Mutating a minibinder against beta-methylmalyl-CoA dehydratase

An arginine in a loop of the target, a bacterial beta-methylmalyl-CoA dehydratase, was the landmark of this site, with side chains from a 90-residue minibinder gathered around it. All structures and binding effects described here were computed, and none were measured.

Target sequence: MSPTVSHTSHPRGGLYYEDFEIGVVVSHRLTRTVTQMDNVLFSSLTLNPQPLHIDAHFCATETEWGRPLMNSLFTLGLMIGISVNDLTLGTTIGNLGMSEVRFPAPLFEGDTVHATTEVAAKRLSRSRPDAGIVDFIHRAYRQDEVLVAECRRQAFMCRRPAASGA

Starting binder sequence: MKLEDLDTAEQYAKLKELAKEAGSEEELLEAVEEYLEESDLKDFAETGDEEDVKEYLEDIAIDLVFLGLSQENAEKATMDLYKKYFGADQ

Here is the predicted structure of the unmutated complex.
Amino acid sequence: MSPTVSHTSHPRGGLYYEDFEIGVVVSHRLTRTVTQMDNVLFSSLTLNPQPLHIDAHFCATETEWGRPLMNSLFTLGLMIGISVNDLTLGTTIGNLGMSEVRFPAPLFEGDTVHATTEVAAKRLSRSRPDAGIVDFIHRAYRQDEVLVAECRRQAFMCRRPAASGA
Amino acid sequence: MKLEDLDTAEQYAKLKELAKEAGSEEELLEAVEEYLEESDLKDFAETGDEEDVKEYLEDIAIDLVFLGLSQENAEKATMDLYKKYFGADQ
């Protein structure tokens, strides 16, 4: 339920500080099936040689997983990225930090990720009138609703500009 | 003086100007330290509530990082000013 709607929207679609309501949980529209190509690309891009993610023979013969495990940092980035189009596209000034990062269950090729974001807290900047700080709790789930990633992220967010449209 | 009495828009605009004009982090730090010493922040620090001043300076430090100071230098600049008016640290 959102009975009031501001006509001043960011051209890229992100929400402003004022639009976030504490306690609201958004179920994001984007979902994504993860693949072994994601593991190979992310591991190569980040110089992570860990066979746990990229060596199927190692996984089959030397691990309890039996198959390549999705890189946790890839999963973290995907979870936050899924939220951007719904919440913050173009309206984030920057990240102030992430905490309480957890990976409670494994993610494997073929799993489909969906995510939620909760607005846990917010406050205005005391020093600049055009910004506020929003605490998000991000959660990612597999198709069978198992939680695979979670973090708290403090974001520095744009405030809505004056109605001039400039 | 209370926080609401500060022209925070003007102060932030000045910090942005200093960041735009500075040619290095060292130049920015020096300019920011000089400005903060001579701005309305001085009056706020001298006459305001200690906790309000502390919280304001913490947000200034956030702004300074986004304007180009390292976290360490942003905290140094704001903490040195805070200690000047409220601290008696050994």

That arginine, R126, lay in a polar stretch of the target running from S125 to D130. Nearby target strands contributed R123 and a largely nonpolar patch of I93, G94, L96 and F156. The binder faced the site with helix 4, helix 1 and its N-terminal loop. All mutations were in the binder, and each mutant was compared with the parent sequence, meaning the best design up to that point.

Mutant 1. T8V+Y56F changed two helices. T8, in helix 1, had only grazed target R126, S127 and P129, while Y56, in helix 4, had rested against R126 and S127. The predicted effect on binding, relative to the starting design, was to improve it, and this became the parent sequence. V8 still brushed R126 and S127, and F56 kept the tyrosine's contacts. Each mutation removed a hydroxyl that had made no hydrogen bond to the target, which may have lowered the cost of burial, but this pair alone could not show which mattered.

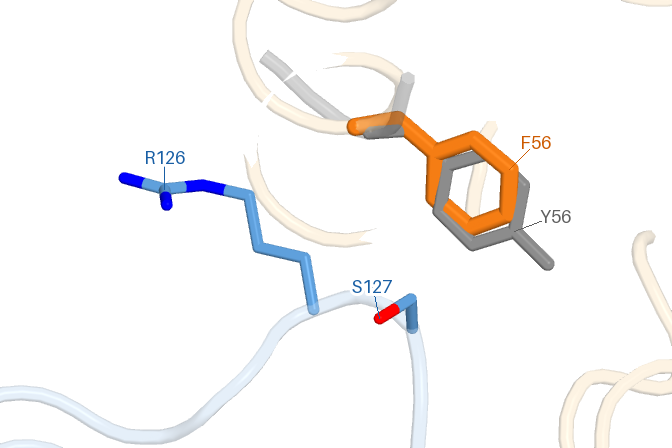
Y56F beside target R126 and S127, with the old side chain in gray, the new one in orange and target residues in blue. Throughout, dashed lines are the polar contacts of just the one model drawn; only those that persist from model to model count as bonds in the text.

Mutant 2. I62L altered a helix 4 residue that had nestled against target L96 and F156. It came out as a large downgrade to predicted binding and was dropped. The mutant could not be placed reliably on the target, so its contacts were unknown. Leucine is as large and as nonpolar as isoleucine but branches one carbon farther out, suggesting that this patch was sensitive to shape.

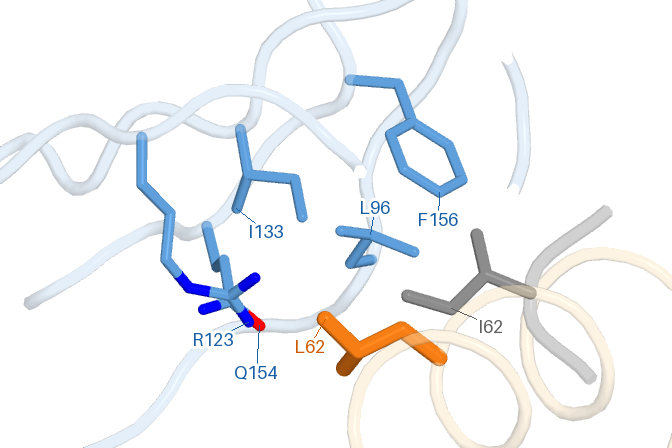
I62L with target L96, R123, I133, Q154 and F156.

Mutant 3. D63E lengthened a helix 4 side chain that had hydrogen-bonded to target S127 and lain against R128. The models left the parent sequence the better binder by far, and gave no dependable structure for the mutant complex. Since the charge was retained, reach was the likelier problem: an extra methylene could have carried the carboxylate past the serine.

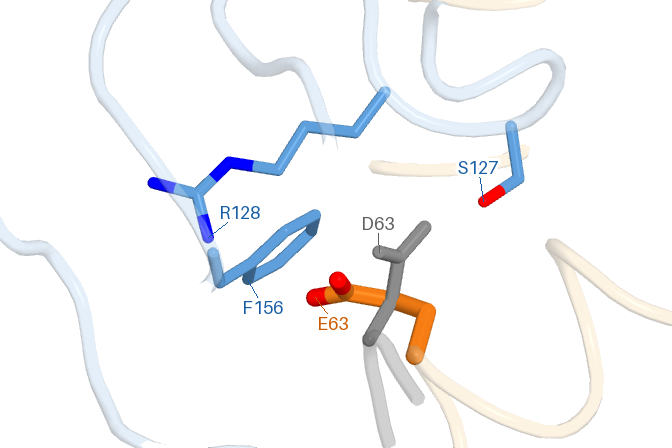
D63E with target S127, R128 and F156.

Mutant 4. V8T restored the original threonine in helix 1, where valine had made only glancing contact with target R126 and S127. It was expected to leave affinity for the target about intact, and the parent sequence kept V8. T8 settled against S127, and binder A9 gained contact with target P129. This mutant was the starting design with Y56F alone, so the result pointed to Y56F as the main source of the gain in mutant 1.

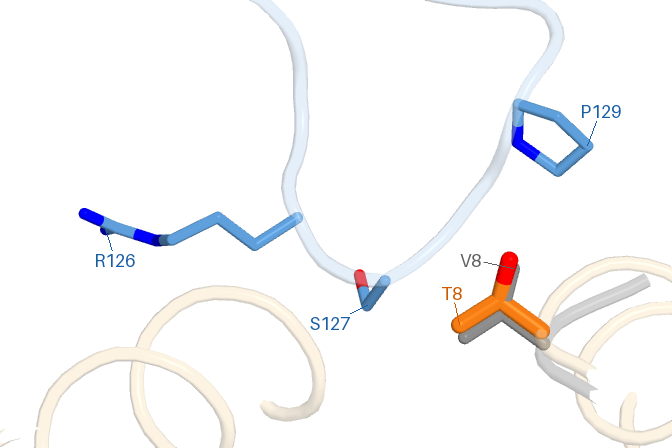
V8T with target R126, S127 and P129.

Mutant 5. F66I replaced the helix 4 ring that had covered target I93, G94, L96 and F156. Against the parent sequence, it was predicted to leave a much poorer binder, and it was discarded. No trustworthy binding arrangement emerged. Glycine has no side chain and can leave room for a flat ring to lie close to a strand, and the shorter, branched isoleucine probably could not span the same surface.

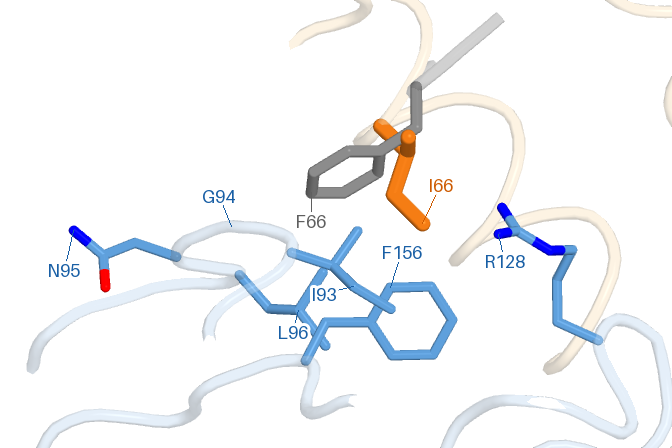
F66I with target I93, G94, N95, L96, R128 and F156.

Mutant 6. D59N put an amide in place of a carboxylate in helix 4. D59 had formed salt bridges with target R123 and R126 and hydrogen-bonded to the backbone of R126, while its own backbone bonded to S127. What the mutation did to computed binding was reduce it sharply, so D59 stayed. The mutant's position on the target was uncertain. Asparagine is nearly the same size, but it is neutral and trades an acceptor oxygen for a donor group, a likely mismatch among arginines.

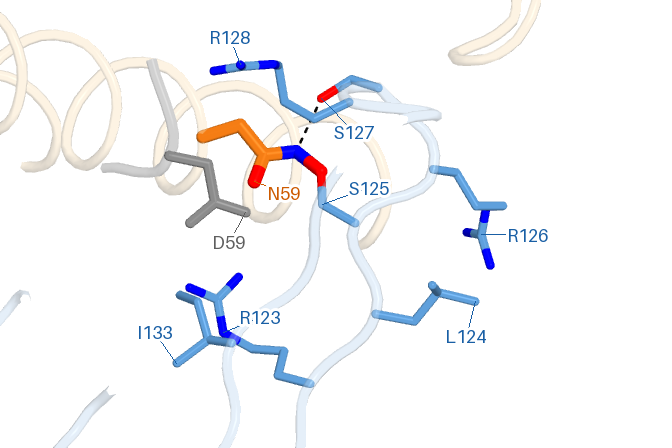
D59N with target R123, the L124 to R128 stretch and I133.

Mutant 7. Y12H+D63Q changed two neighbors of target R128. Y12, in helix 1, had lain along that arginine and hydrogen-bonded to it, and D63 had touched it while bonding to S127. The pair amounted to a severe downgrade to modelled binding and was not kept. No convincing complex was found. Histidine has less reach than tyrosine, and glutamine has the extra length of the glutamate in mutant 3 without its charge. Either change could have been responsible.

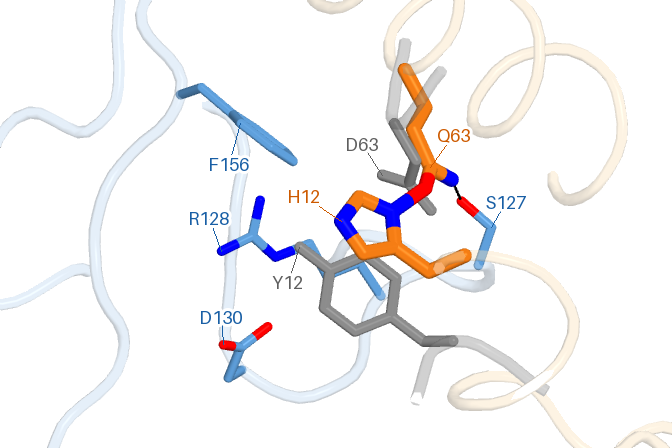
Y12H+D63Q with target S127, R128, D130 and F156.

Mutant 8. D63P placed proline in helix 4, at the residue that had engaged target S127 and R128. With this mutation, the parent sequence was predicted to remain much the better binder. The mutant had no well-defined placement. Proline cannot make the side-chain hydrogen bond and tends to disrupt helices. Together, the three replacements tried here were consistent with a need for a short hydrogen-bond acceptor on an intact helix.

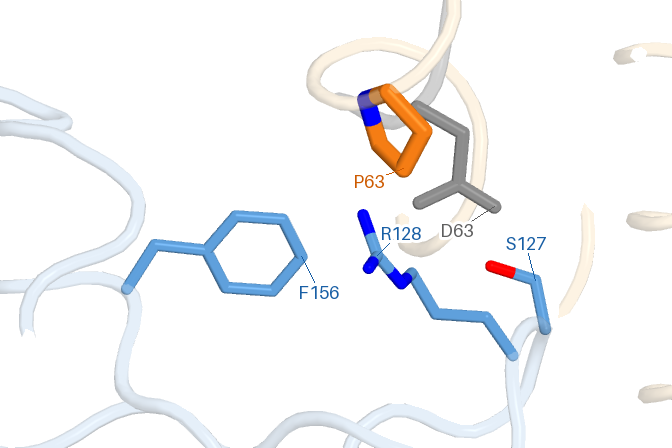
D63P, laid onto the pose of the earlier design, with target S127, R128 and F156.

Mutant 9. L3K+Y12P changed L3, which had leaned on target R126 from the N-terminal loop, and Y12, the helix 1 partner of R128. The combination was expected to lower affinity for the target greatly and was set aside. Its contacts could not be established. Lysine would have brought positive charge near an arginine, while proline removed the tyrosine's ring and hydroxyl and may have bent helix 1. The two effects could not be separated.

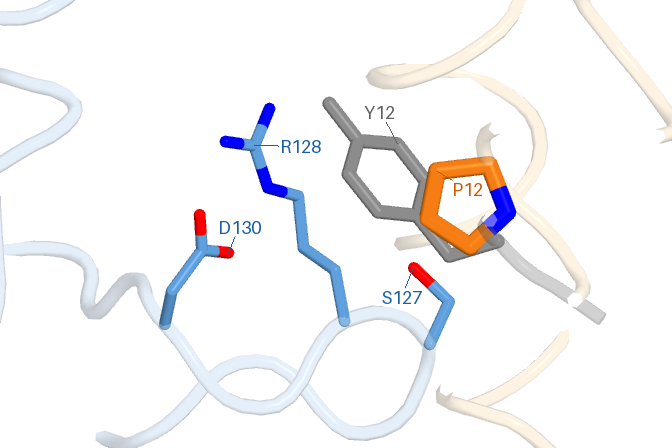
Y12P with target S127, R128 and D130.

Mutant 10. I60L+I62M replaced two isoleucines in helix 4. I60 had touched target S127, and I62 had sat against L96 and F156. Against the parent sequence, the pair was predicted to give a far weaker binder, and both isoleucines were retained. Modelling produced no reliable complex. Methionine, like the leucine of mutant 2, lacks a branch next to the backbone, which fitted a shape requirement at position 62. The effect of I60L alone remained unknown.

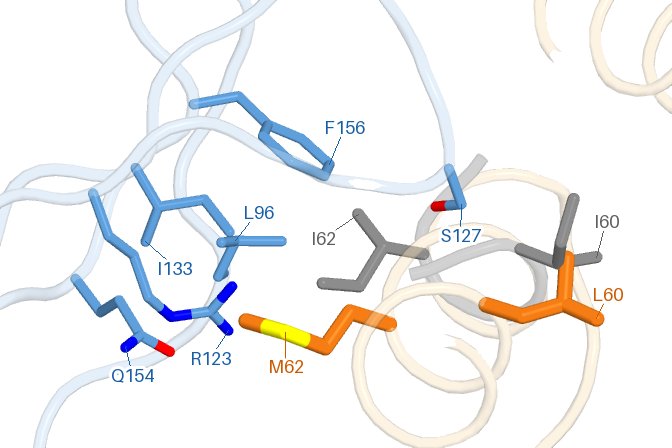
I60L+I62M with target L96, R123, S127, I133, Q154 and F156.

Mutant 11. Y12Q+D59E combined changes in helices 1 and 4. Y12 had hydrogen-bonded to target R128, and D59 had tied together R123, R126 and S127. The computed effect on binding was a steep reduction, and the parent sequence stood. It was unclear how this mutant would sit on the target. Glutamate kept the charge but may have been too long for a position so close to the loop backbone. The simultaneous loss of the Y12 ring left that inference tentative.

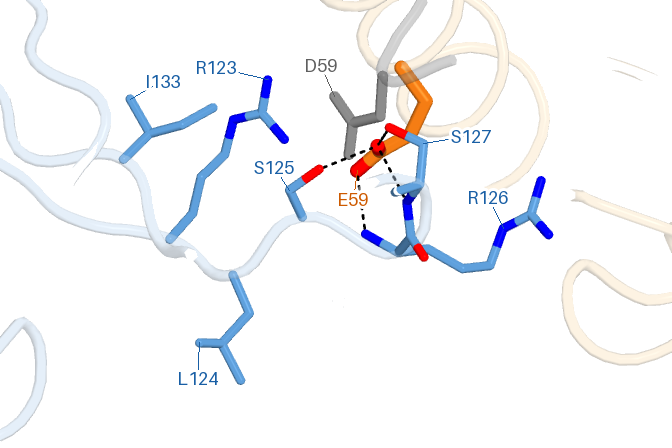
D59E with target R123, L124, S125, R126, S127 and I133.

Mutant 12. V8I added a carbon to the helix 1 residue that had just skimmed target R126 and S127. It read as a roughly neutral mutation for predicted binding, and V8 was kept. I8 made fuller contact with S127 and reached P129, with no evident benefit. Threonine, valine and isoleucine all fared similarly, as might be expected at the edge of an interface.

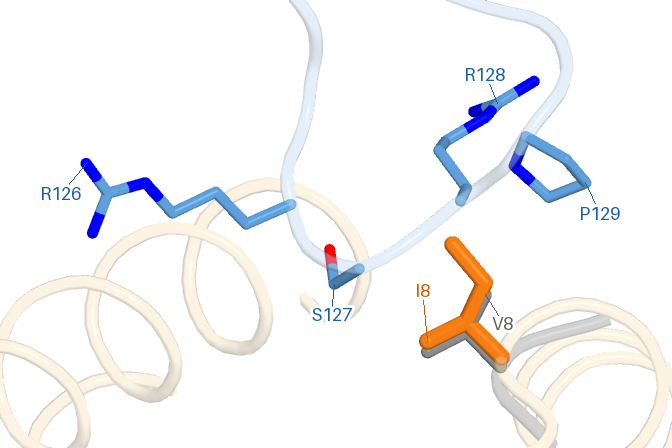
V8I with target R126, S127, R128 and P129.

Mutant 13. L3H+E55M changed two neighbors of target R126. L3 had touched it from the N-terminal loop, and E55, in helix 4, had lain against it and formed a salt bridge. With both mutations in place, the parent sequence was outperformed in the predictions, and this mutant took over that role. H3 stayed against R126 and added a hydrogen bond to its backbone. M55 kept the side-chain contact without the salt bridge. The new bond may have steadied the loop, or methionine may have suited the arginine's hydrocarbon stem, but neither mutation was tested alone.

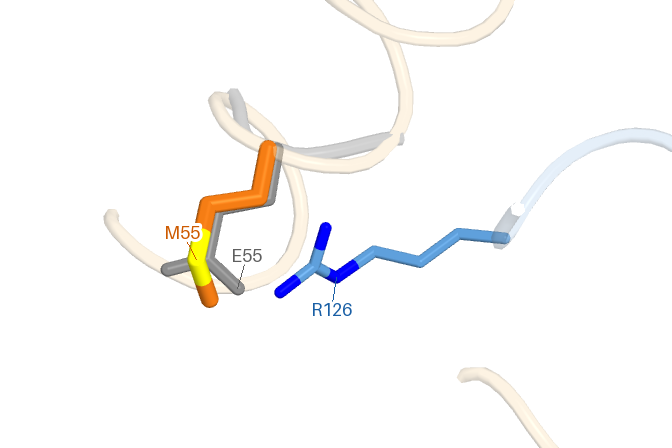
E55M with target R126.

Mutant 14. L41I altered a helix 3 residue that had made no lasting contact with the target. It was expected to raise affinity for the target and was carried into the parent sequence. I41 made no lasting contact either, so the interface did not explain the gain. A shift in the binder's internal packing was one possibility.

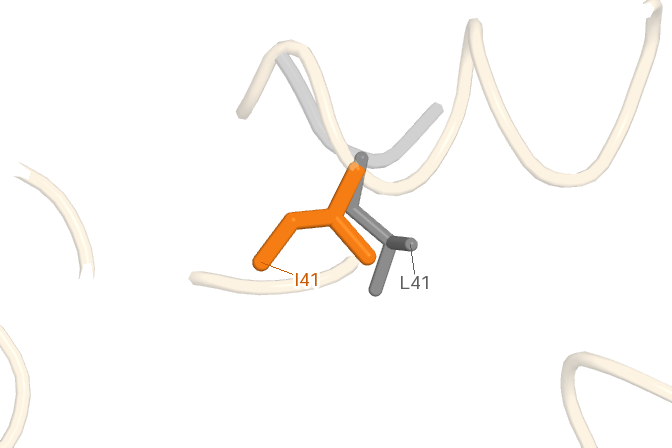
L41I, with no target residue near enough to be drawn.

Mutant 15. Y12I+E38D replaced the tyrosine bonded to target R128 and a helix 2 glutamate that had no persistent target contact. Against the parent sequence, the pair was predicted to leave a poorer binder, and it was not adopted. I12 still touched R128 but lost the hydrogen bond, and D38 remained out of contact. Binder V8 settled against target S127, and binder K16 came near target R128, bringing like charges together. The lost bond and this repulsion were plausible causes, though E38D could not be excluded.

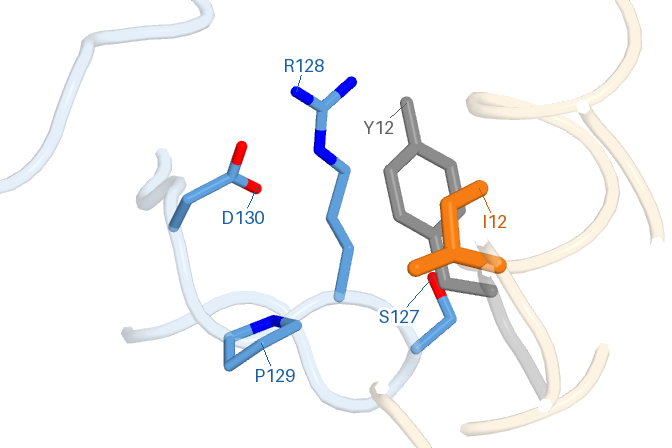
Y12I with target S127, R128, P129 and D130.

The best design overall was mutant 14, carrying L3H+T8V+L41I+E55M+Y56F. It was predicted to bind far better than the starting design, and its interface was modelled with confidence.

Final binder sequence: MKHEDLDVAEQYAKLKELAKEAGSEEELLEAVEEYLEESDIKDFAETGDEEDVKMFLEDIAIDLVFLGLSQENAEKATMDLYKKYFGADQ

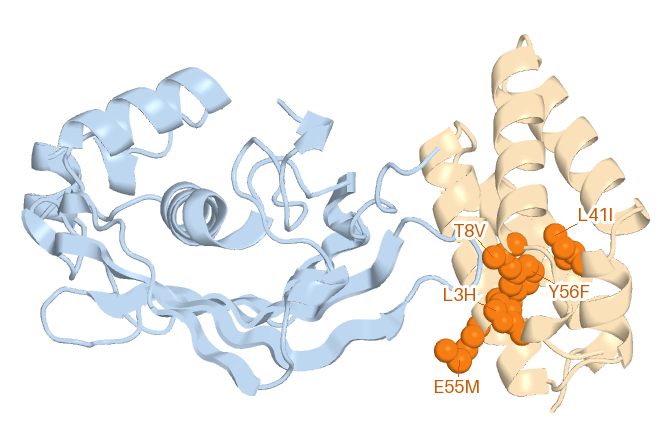
The whole final complex, with the target in pale blue, the binder in pale orange and side chains that differ from the start as orange spheres.

The predictions favored a binder whose helix 4 met both the target's basic loop and its nonpolar patch with closely fitted side chains. On the polar side, they favored aspartate at binder position 59, which in the final design paired with target R123 and bonded to S127 and the R126 backbone. They also favored aspartate at 63, bonded to S127. On the nonpolar side, they favored isoleucine at 62 against target L96 and F156, and phenylalanine at 66 across I93, G94, L96 and F156. Even conservative replacements at these four positions were best avoided.

Around target R126, the models preferred phenylalanine at binder position 56, and histidine at 3 together with methionine at 55, so a salt bridge from 55 was dispensable in that combination. Tyrosine at 12, beside target R128, and isoleucine at 60, beside S127, were worth keeping, although both were changed only alongside other mutations. Position 8 tolerated all three beta-branched residues, and isoleucine was favored at 41 for reasons the contacts did not reveal. More tentatively, the predictions argued against proline in the contacting helices and against positive charge near the target's arginines.